# Side-chain replacements in a nanobody against an Arm DNA-binding domain

Target, an Arm DNA-binding domain-containing protein from Bacteroidota: MLEKSFGLLYYLKQTKNQKNENRYIYLRITVDGERREISTKRQWISDQWNAQLGRTTGISEEAKELHSYLDLVSVKVYRAKTKLLEDNKPVTAENIKDVLIGKDEKKFHHGSISTS

Starting nanobody (VHH): DVQLVESGGGSVQAGGSLRLSCAASGRTSSIEIMAWFRQAPGKEREFVVAIDLSDGFTSYADSVKGRFTISVDNAKDTVYLQMNSLKPEDTAVYYCAALALNEETGSFEAYWGLGTQVTVSS

Predicted structure:
């Protein structure tokens, strides 16, 4: 059995008219070169961000809470990946994102979501 | 808001067992993941185990797999961590965590307990 390439990266994405170095943190999901992104809706100041690690450089309580928050989001992503495997569905970045977002879309739109 | 209260920590000899509890209160219906993290002296806080409350799926760190078991009380917003075959390297403050979905903003929010000390003597 071959293991698919799978990666997660948290990175800072500029908003339009970024003026104060705060940037939104996005999650990038990569599967076999296919990429999808999801907003964490959290912000961090750019000069305190390690882009290689996808983490803050800080040791404050706020930084520690952010890191643990990102870890919990990662758990949810890994659960989405495993759910696709259990359901014999393709593990793609889009499918993982759809599982994560589909719970919100399903509730918001009263139900019908594409079967996979 | 969600509040988390841990209990069950203590001291044991290597090879012993402990059971940690984490009771959640407040807006608990929004919680999707309950988890345990731990932090040993001089180390970063690390993931131990999580359970997805929607379907019971569990994910364990490799270092505890086969020795630790997470479970949920069906009637309560309480999760448990059964820790067996404890080793001195399991010595840490154990933190309960919850990940909740804020459906109005579409973002996840994390909540933390204050932690409970586990000490494993050789």
């Amino acid at each position: 059995m071959l293991e698919k390439s799978f990666g997660l990266l948290y990175y800072l994405k500029q908003t339009k008219n970024q003026k104060n170095e705060n940037r939104y943190i996005y999650l990038r999901i990569t599967v076999d070169g296919e990429r999808r992104e999801i907003s964490t809706k959290r912000q961090w100041i750019s000069d305190q961000w390690n882009a290689q690690l996808g983490r803050t450089t800080g040791i404050s309580e706020e930084a520690k809470e952010l890191h643990s928050y990102l870890d919990l989001v990662s758990v949810k992503v890994y659960r989405a990946k495993t759910k696709l495997l259990e359901d014999n569905k393709p593990v793609t970045a889009e499918n993982i994102k759809d599982v994560l977002i589909g719970k919100d879309e399903k509730k918001f739109h009263h139900g019908s979501i594409s079967t996979s | 808001d969600v509040q988390l209260v841990e209990s069950g920590g203590g001291s044991v000899q290597a090879g012993g067992s402990l059971r940690l509890s984490c009771a959640a209160s407040g807006r608990t219906s929004s919680i999707e993941i309950m988890a345990w993290f731990r932090q040993a002296p001089g180390k970063e806080r690390e993931f131990v185990v999580a359970i997805d409350l929607s379907d019971g799926f569990t994910s364990y760190a490799d270092s505890v797999k086969g020795r630790f078991t997470i479970s949920v009380d069906n009637a309560k917003d309480t999760v448990y961590l059964q820790m067996n075959s404890l080793k001195p390297e399991d010595t840490a403050v154990y933190y309960c965590a919850a990940l909740a979905l804020n459906e109005e903003t579409g973002s996840f929010e994390a909540y933390w307990g204050l932690g409970t000390q586990v000490t494993v003597s050789s």

The site centered on a target helix bearing hydrophobic Y69, L72, V73 and V75 and basic K76 and R79, with K41 and R42 nearby. All three CDRs and part of the framework met this surface. Numbering is sequential along each chain.

All structures and binding outcomes here were predicted, and none was measured. Each variant carried one replacement in the nanobody and was compared with the parent, the best design up to that point.

## 1. S107Q

Binding-wise, the S107Q variant was predicted to be essentially unchanged. In CDR3, glutamine lay against target K41 as serine had, so the longer side chain found no new partner. Nanobody T105 lost its backbone hydrogen bond to K41, and nanobody F108 its packing on target Y69. The starting design remained the parent.

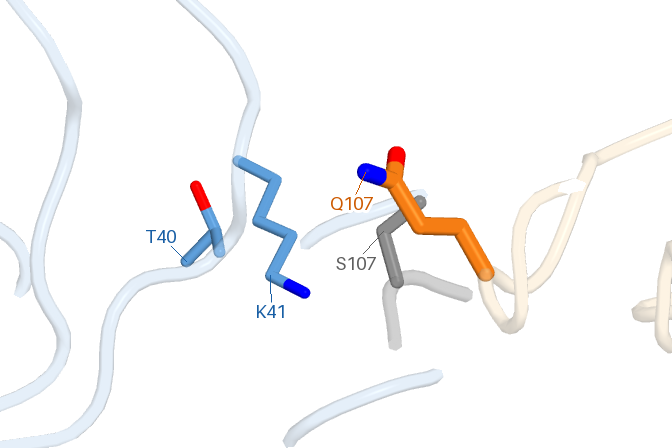
S107Q beside target T40 and K41, with the old side chain in gray, the new in orange and target residues in blue. Only one of the repeated predictions is pictured each time, with dashes for its possible hydrogen bonds; the text follows the consensus of the predictions, so the two can differ.

## 2. A50S

The A50S variant's predicted affinity increased. The CDR2 alanine had packed on target V75, whereas serine only grazed it. Elsewhere, nanobody F37 gained contact with V75 as I33 lost it, nanobody R45 hydrogen-bonded to target S68, and nanobody D52 moved its salt bridge from target K76 to R79. The benefit may have come from this resettling rather than the hydroxyl itself. A50S was carried forward.

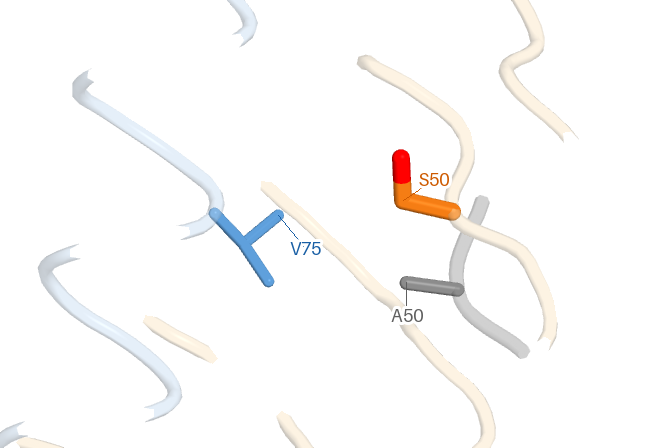
A50S beside target V75.

## 3. A98L

The computed effect of A98L on binding, judged against the parent, was a reduction. Alanine in CDR3 had made only glancing contact with target L72, and the leucine variant could not be placed reliably. There may have been too little room for a branched side chain.

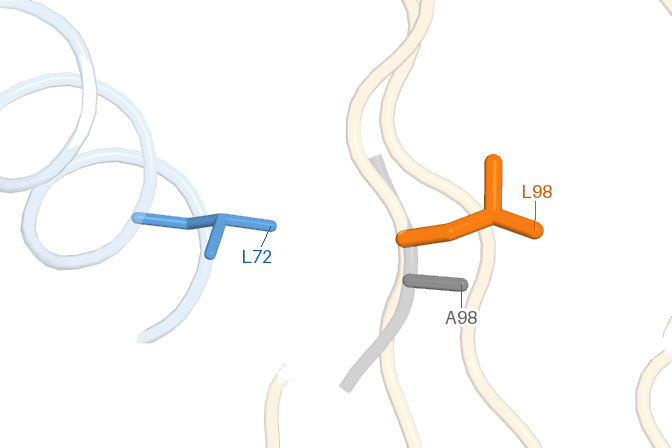
A98L near target L72.

## 4. F108R

Binding-wise, the F108R variant was predicted to be severely impaired. The CDR3 phenylalanine had packed on target K76 and L100, with its backbone hydrogen-bonded to Y69. No dependable pose emerged with arginine, whose positive charge was probably ill suited to a spot between a leucine and a lysine.

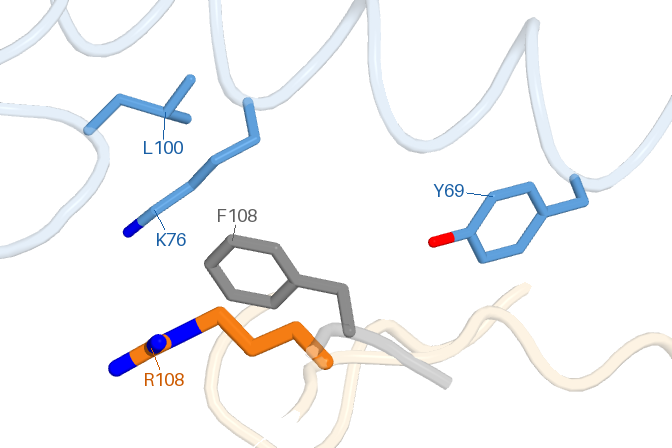
F108R laid onto the parent's pose, with target Y69, K76 and L100.

## 5. F57K

The F57K variant's predicted affinity decreased. The CDR2 ring had spanned target R79, T82 and E86, but lysine kept only R79 and formed no salt bridge with E86. The pose shifted, and nanobody T105 lost its backbone hydrogen bond to target K41. A flexible chain seemed a poor substitute for a broad ring.

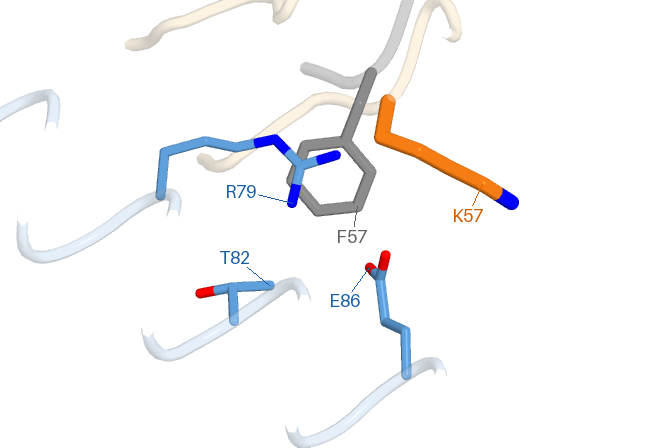
F57K with target R79, T82 and E86.

## 6. E32N

The modelled effect of E32N on binding was a reduction. Glutamate in CDR1 had formed a salt bridge with target K76, and the shorter, neutral asparagine made a hydrogen bond instead. The nanobody shifted, losing the bonds from its R45 to target S68 and its T105 to target K41. Lost charge or lost reach could have been responsible.

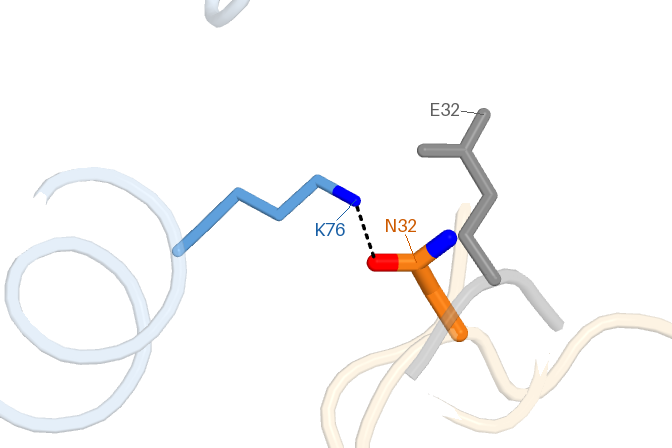
E32N beside target K76.

## 7. F108Y

Binding-wise, the F108Y variant was predicted to be greatly impaired. Tyrosine added only a hydroxyl to the ring that had lain on target K76 and L100, yet the complex could not be modelled with confidence. Together with F108R, this suggested a snug, nonpolar site with little tolerance for a polar tip.

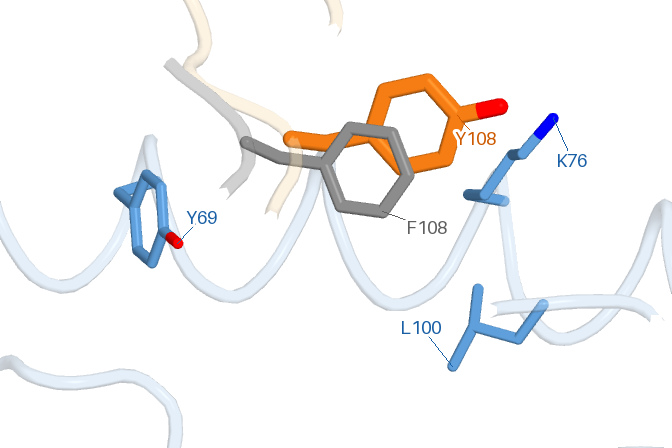
F108Y laid onto the parent's pose, with target Y69, K76 and L100.

## 8. D55Y

The D55Y variant's computed affinity decreased. The CDR2 aspartate had formed a salt bridge with target R79, and tyrosine merely rested against that arginine. Nanobody F37, R45 and A97 also lost their contacts with target V75, S68 and L72, respectively. Aromatic packing apparently did not make up for the charge pair.

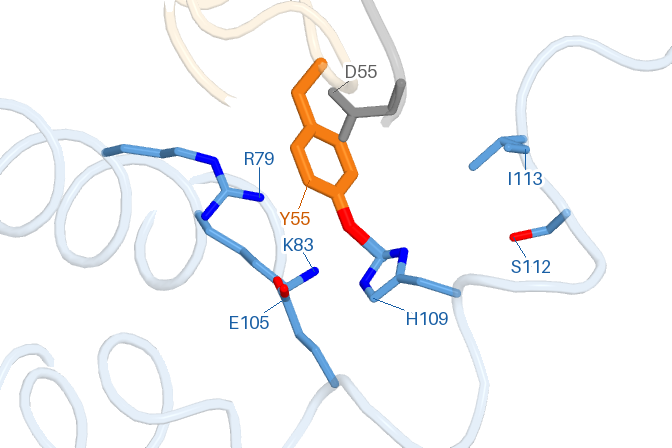
D55Y with target R79, K83, E105, H109, S112 and I113.

## 9. L99M

The predicted effect of L99M on binding was a large reduction. Leucine in CDR3 had packed on target L72 and K76, while methionine yielded no trustworthy pose. Since both are hydrophobic, leucine's compact, branched shape may have been what mattered.

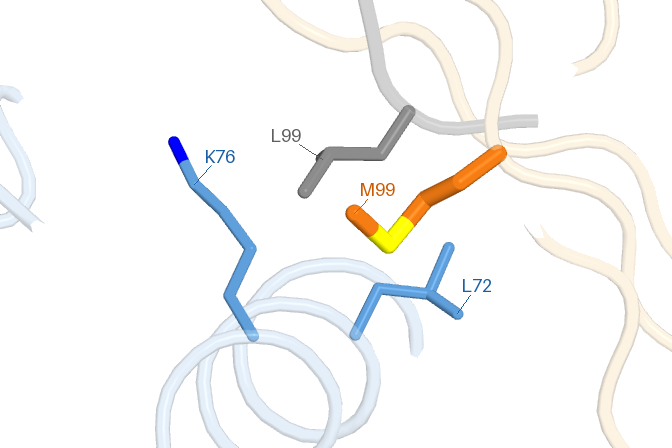
L99M near target L72 and K76.

## 10. L99D

Binding-wise, the L99D variant was predicted to be impaired. Aspartate gave up packing on target L72 and formed a salt bridge with K76, while nanobody E32 lost its own bridge to that lysine. The shifted pose added contacts with target D71, T82 and K83, but cost the nanobody those from A97 to L72 and T105 to K41. The new pairings apparently could not replace leucine's fit.

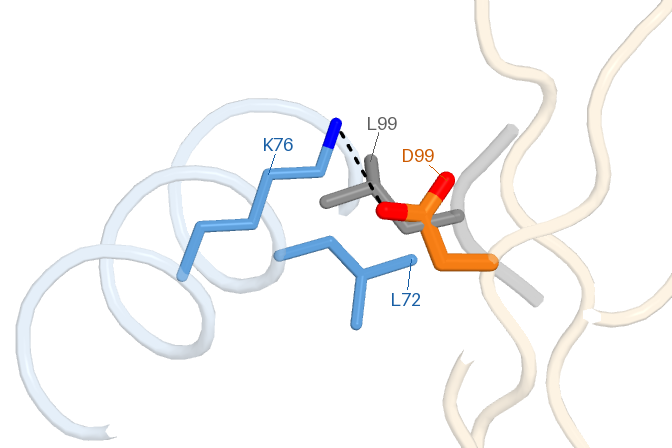
L99D with target L72 and K76.

## 11. D55P

The D55P variant's predicted affinity fell sharply. Proline removed the carboxylate that had paired with target R79, and no reliable pose was found. Tyrosine had also lacked that charge, so the larger penalty here may have reflected proline's constraint on the CDR2 backbone.

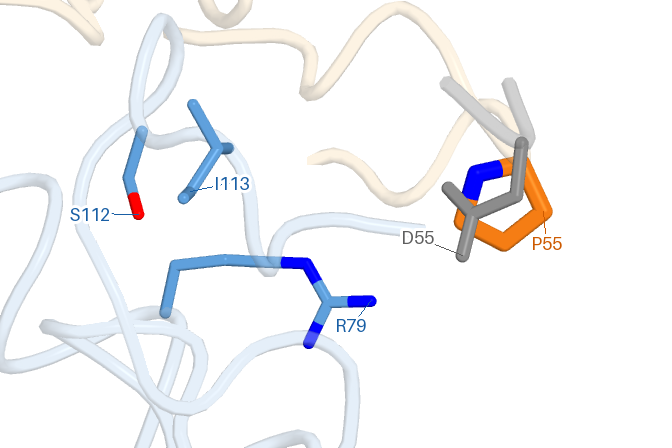
D55P with target R79, S112 and I113.

## 12. E32D

The computed effect of E32D on binding was a reduction. Aspartate preserved the salt bridge to target K76, but the pose shifted. Both shorter side chains had now moved the nanobody, suggesting that glutamate's reach mattered and that charge alone was insufficient.

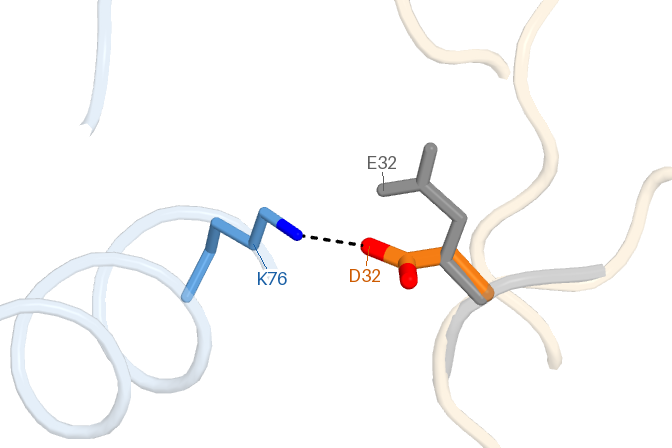
E32D beside target K76, with the parent laid onto the variant's pose.

## 13. S107A

Binding-wise, the S107A variant was predicted to be improved. In this parent, serine only brushed target K41. Alanine packed against it, and nanobody L99 gained contact with target V73. Glutamine had also touched K41 without benefit, so a small nonpolar group may have helped CDR3 settle. S107A joined A50S in the parent.

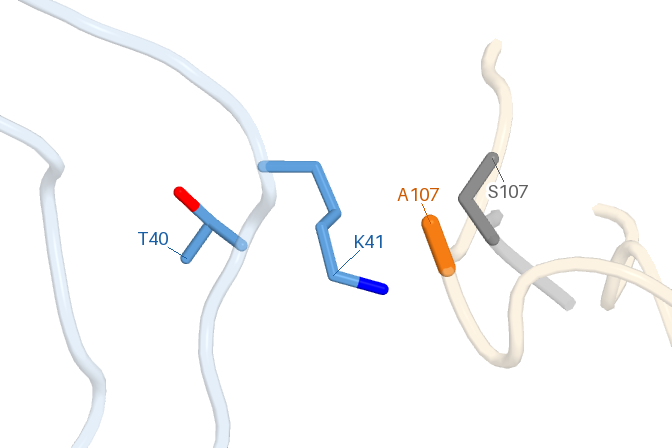
S107A beside target T40 and K41.

## 14. F57L

The F57L variant's modelled affinity dropped steeply. Phenylalanine had covered target R79 and T82, whereas leucine reached only R79. As with lysine, the loss pointed to a need for the ring's breadth, although the contacts did not explain the size of the penalty.

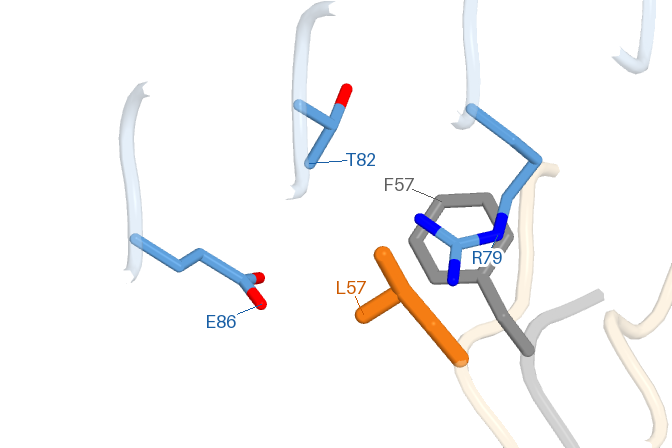
F57L with target R79, T82 and E86.

## 15. L101W

The predicted effect of L101W on binding was an improvement. Tryptophan in CDR3 packed on target I101, as leucine had, and nanobody F108 gained a backbone hydrogen bond to target R42. The larger ring may have covered this hydrophobic spot more fully and steadied the loop. L101W was carried forward.

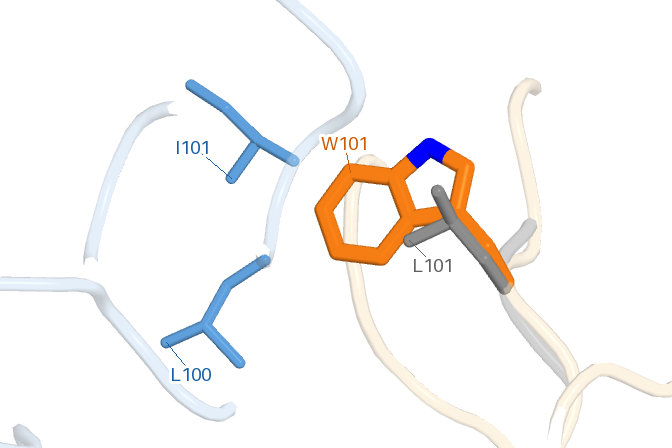
L101W with target L100 and I101.

## 16. D52E

Binding-wise, the D52E variant was predicted to be about the same. In CDR2, glutamate still packed on target R79 but moved the salt bridge from there to K76, while nanobody I33 regained contact with target V75. One basic partner seemed about as good as the other, and the parent was retained.

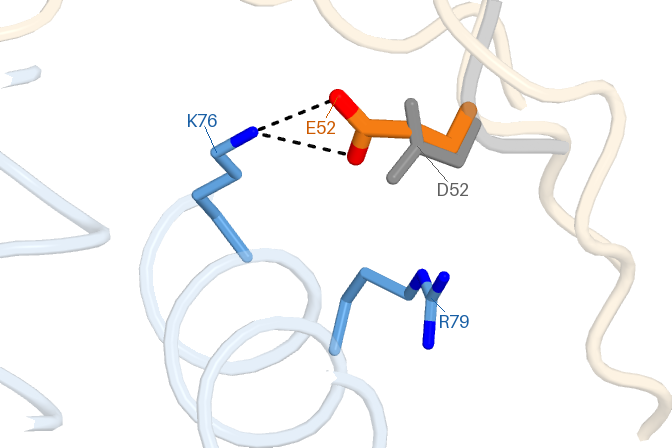
D52E with target K76 and R79.

## Final design and what the target wants

The best design, A50S/L101W/S107A, had a confidently modelled interface and was predicted to bind far better than the starting nanobody.

Final sequence: DVQLVESGGGSVQAGGSLRLSCAASGRTSSIEIMAWFRQAPGKEREFVVSIDLSDGFTSYADSVKGRFTISVDNAKDTVYLQMNSLKPEDTAVYYCAALAWNEETGAFEAYWGLGTQVTVSS

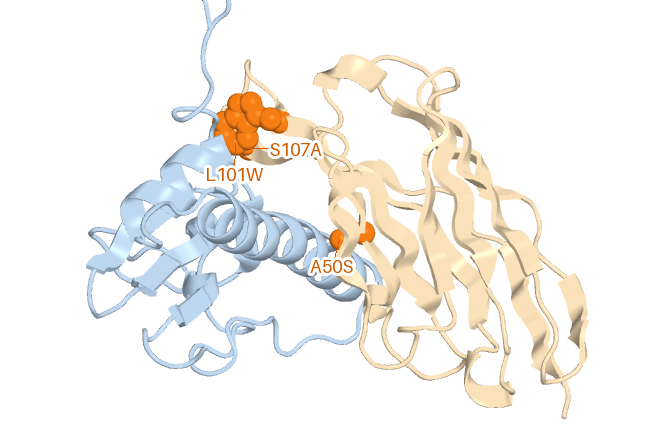
The final complex, with the target in pale blue, the nanobody in pale orange and the side chains that differ from the start as orange spheres.

The predictions favored a closely fitted hydrophobic center, with nanobody L99 on target L72, V73 and K76, and nanobody F108 on V73, K76 and L100. Framework F37, F47 and W112 packed along the same helix, though they were not varied. Around that center, the preferred nanobody residues were tryptophan at 101 against target I101, alanine at 107 against K41, and serine at 50 near V75.

The target's basic residues were best met by acids: nanobody E32 for K76, D55 for R79, and either aspartate or glutamate at 52. Nanobody F57 supplied a broad ring over R79 and its neighbors.

The predictions argued against enlarging nanobody A98, shortening E32, removing the acid at 55 or the ring at 57, and adding polarity at 108. Even conservative replacements such as L99M and F108Y were heavily penalized, suggesting that the center of this site demands the right shape as well as hydrophobicity.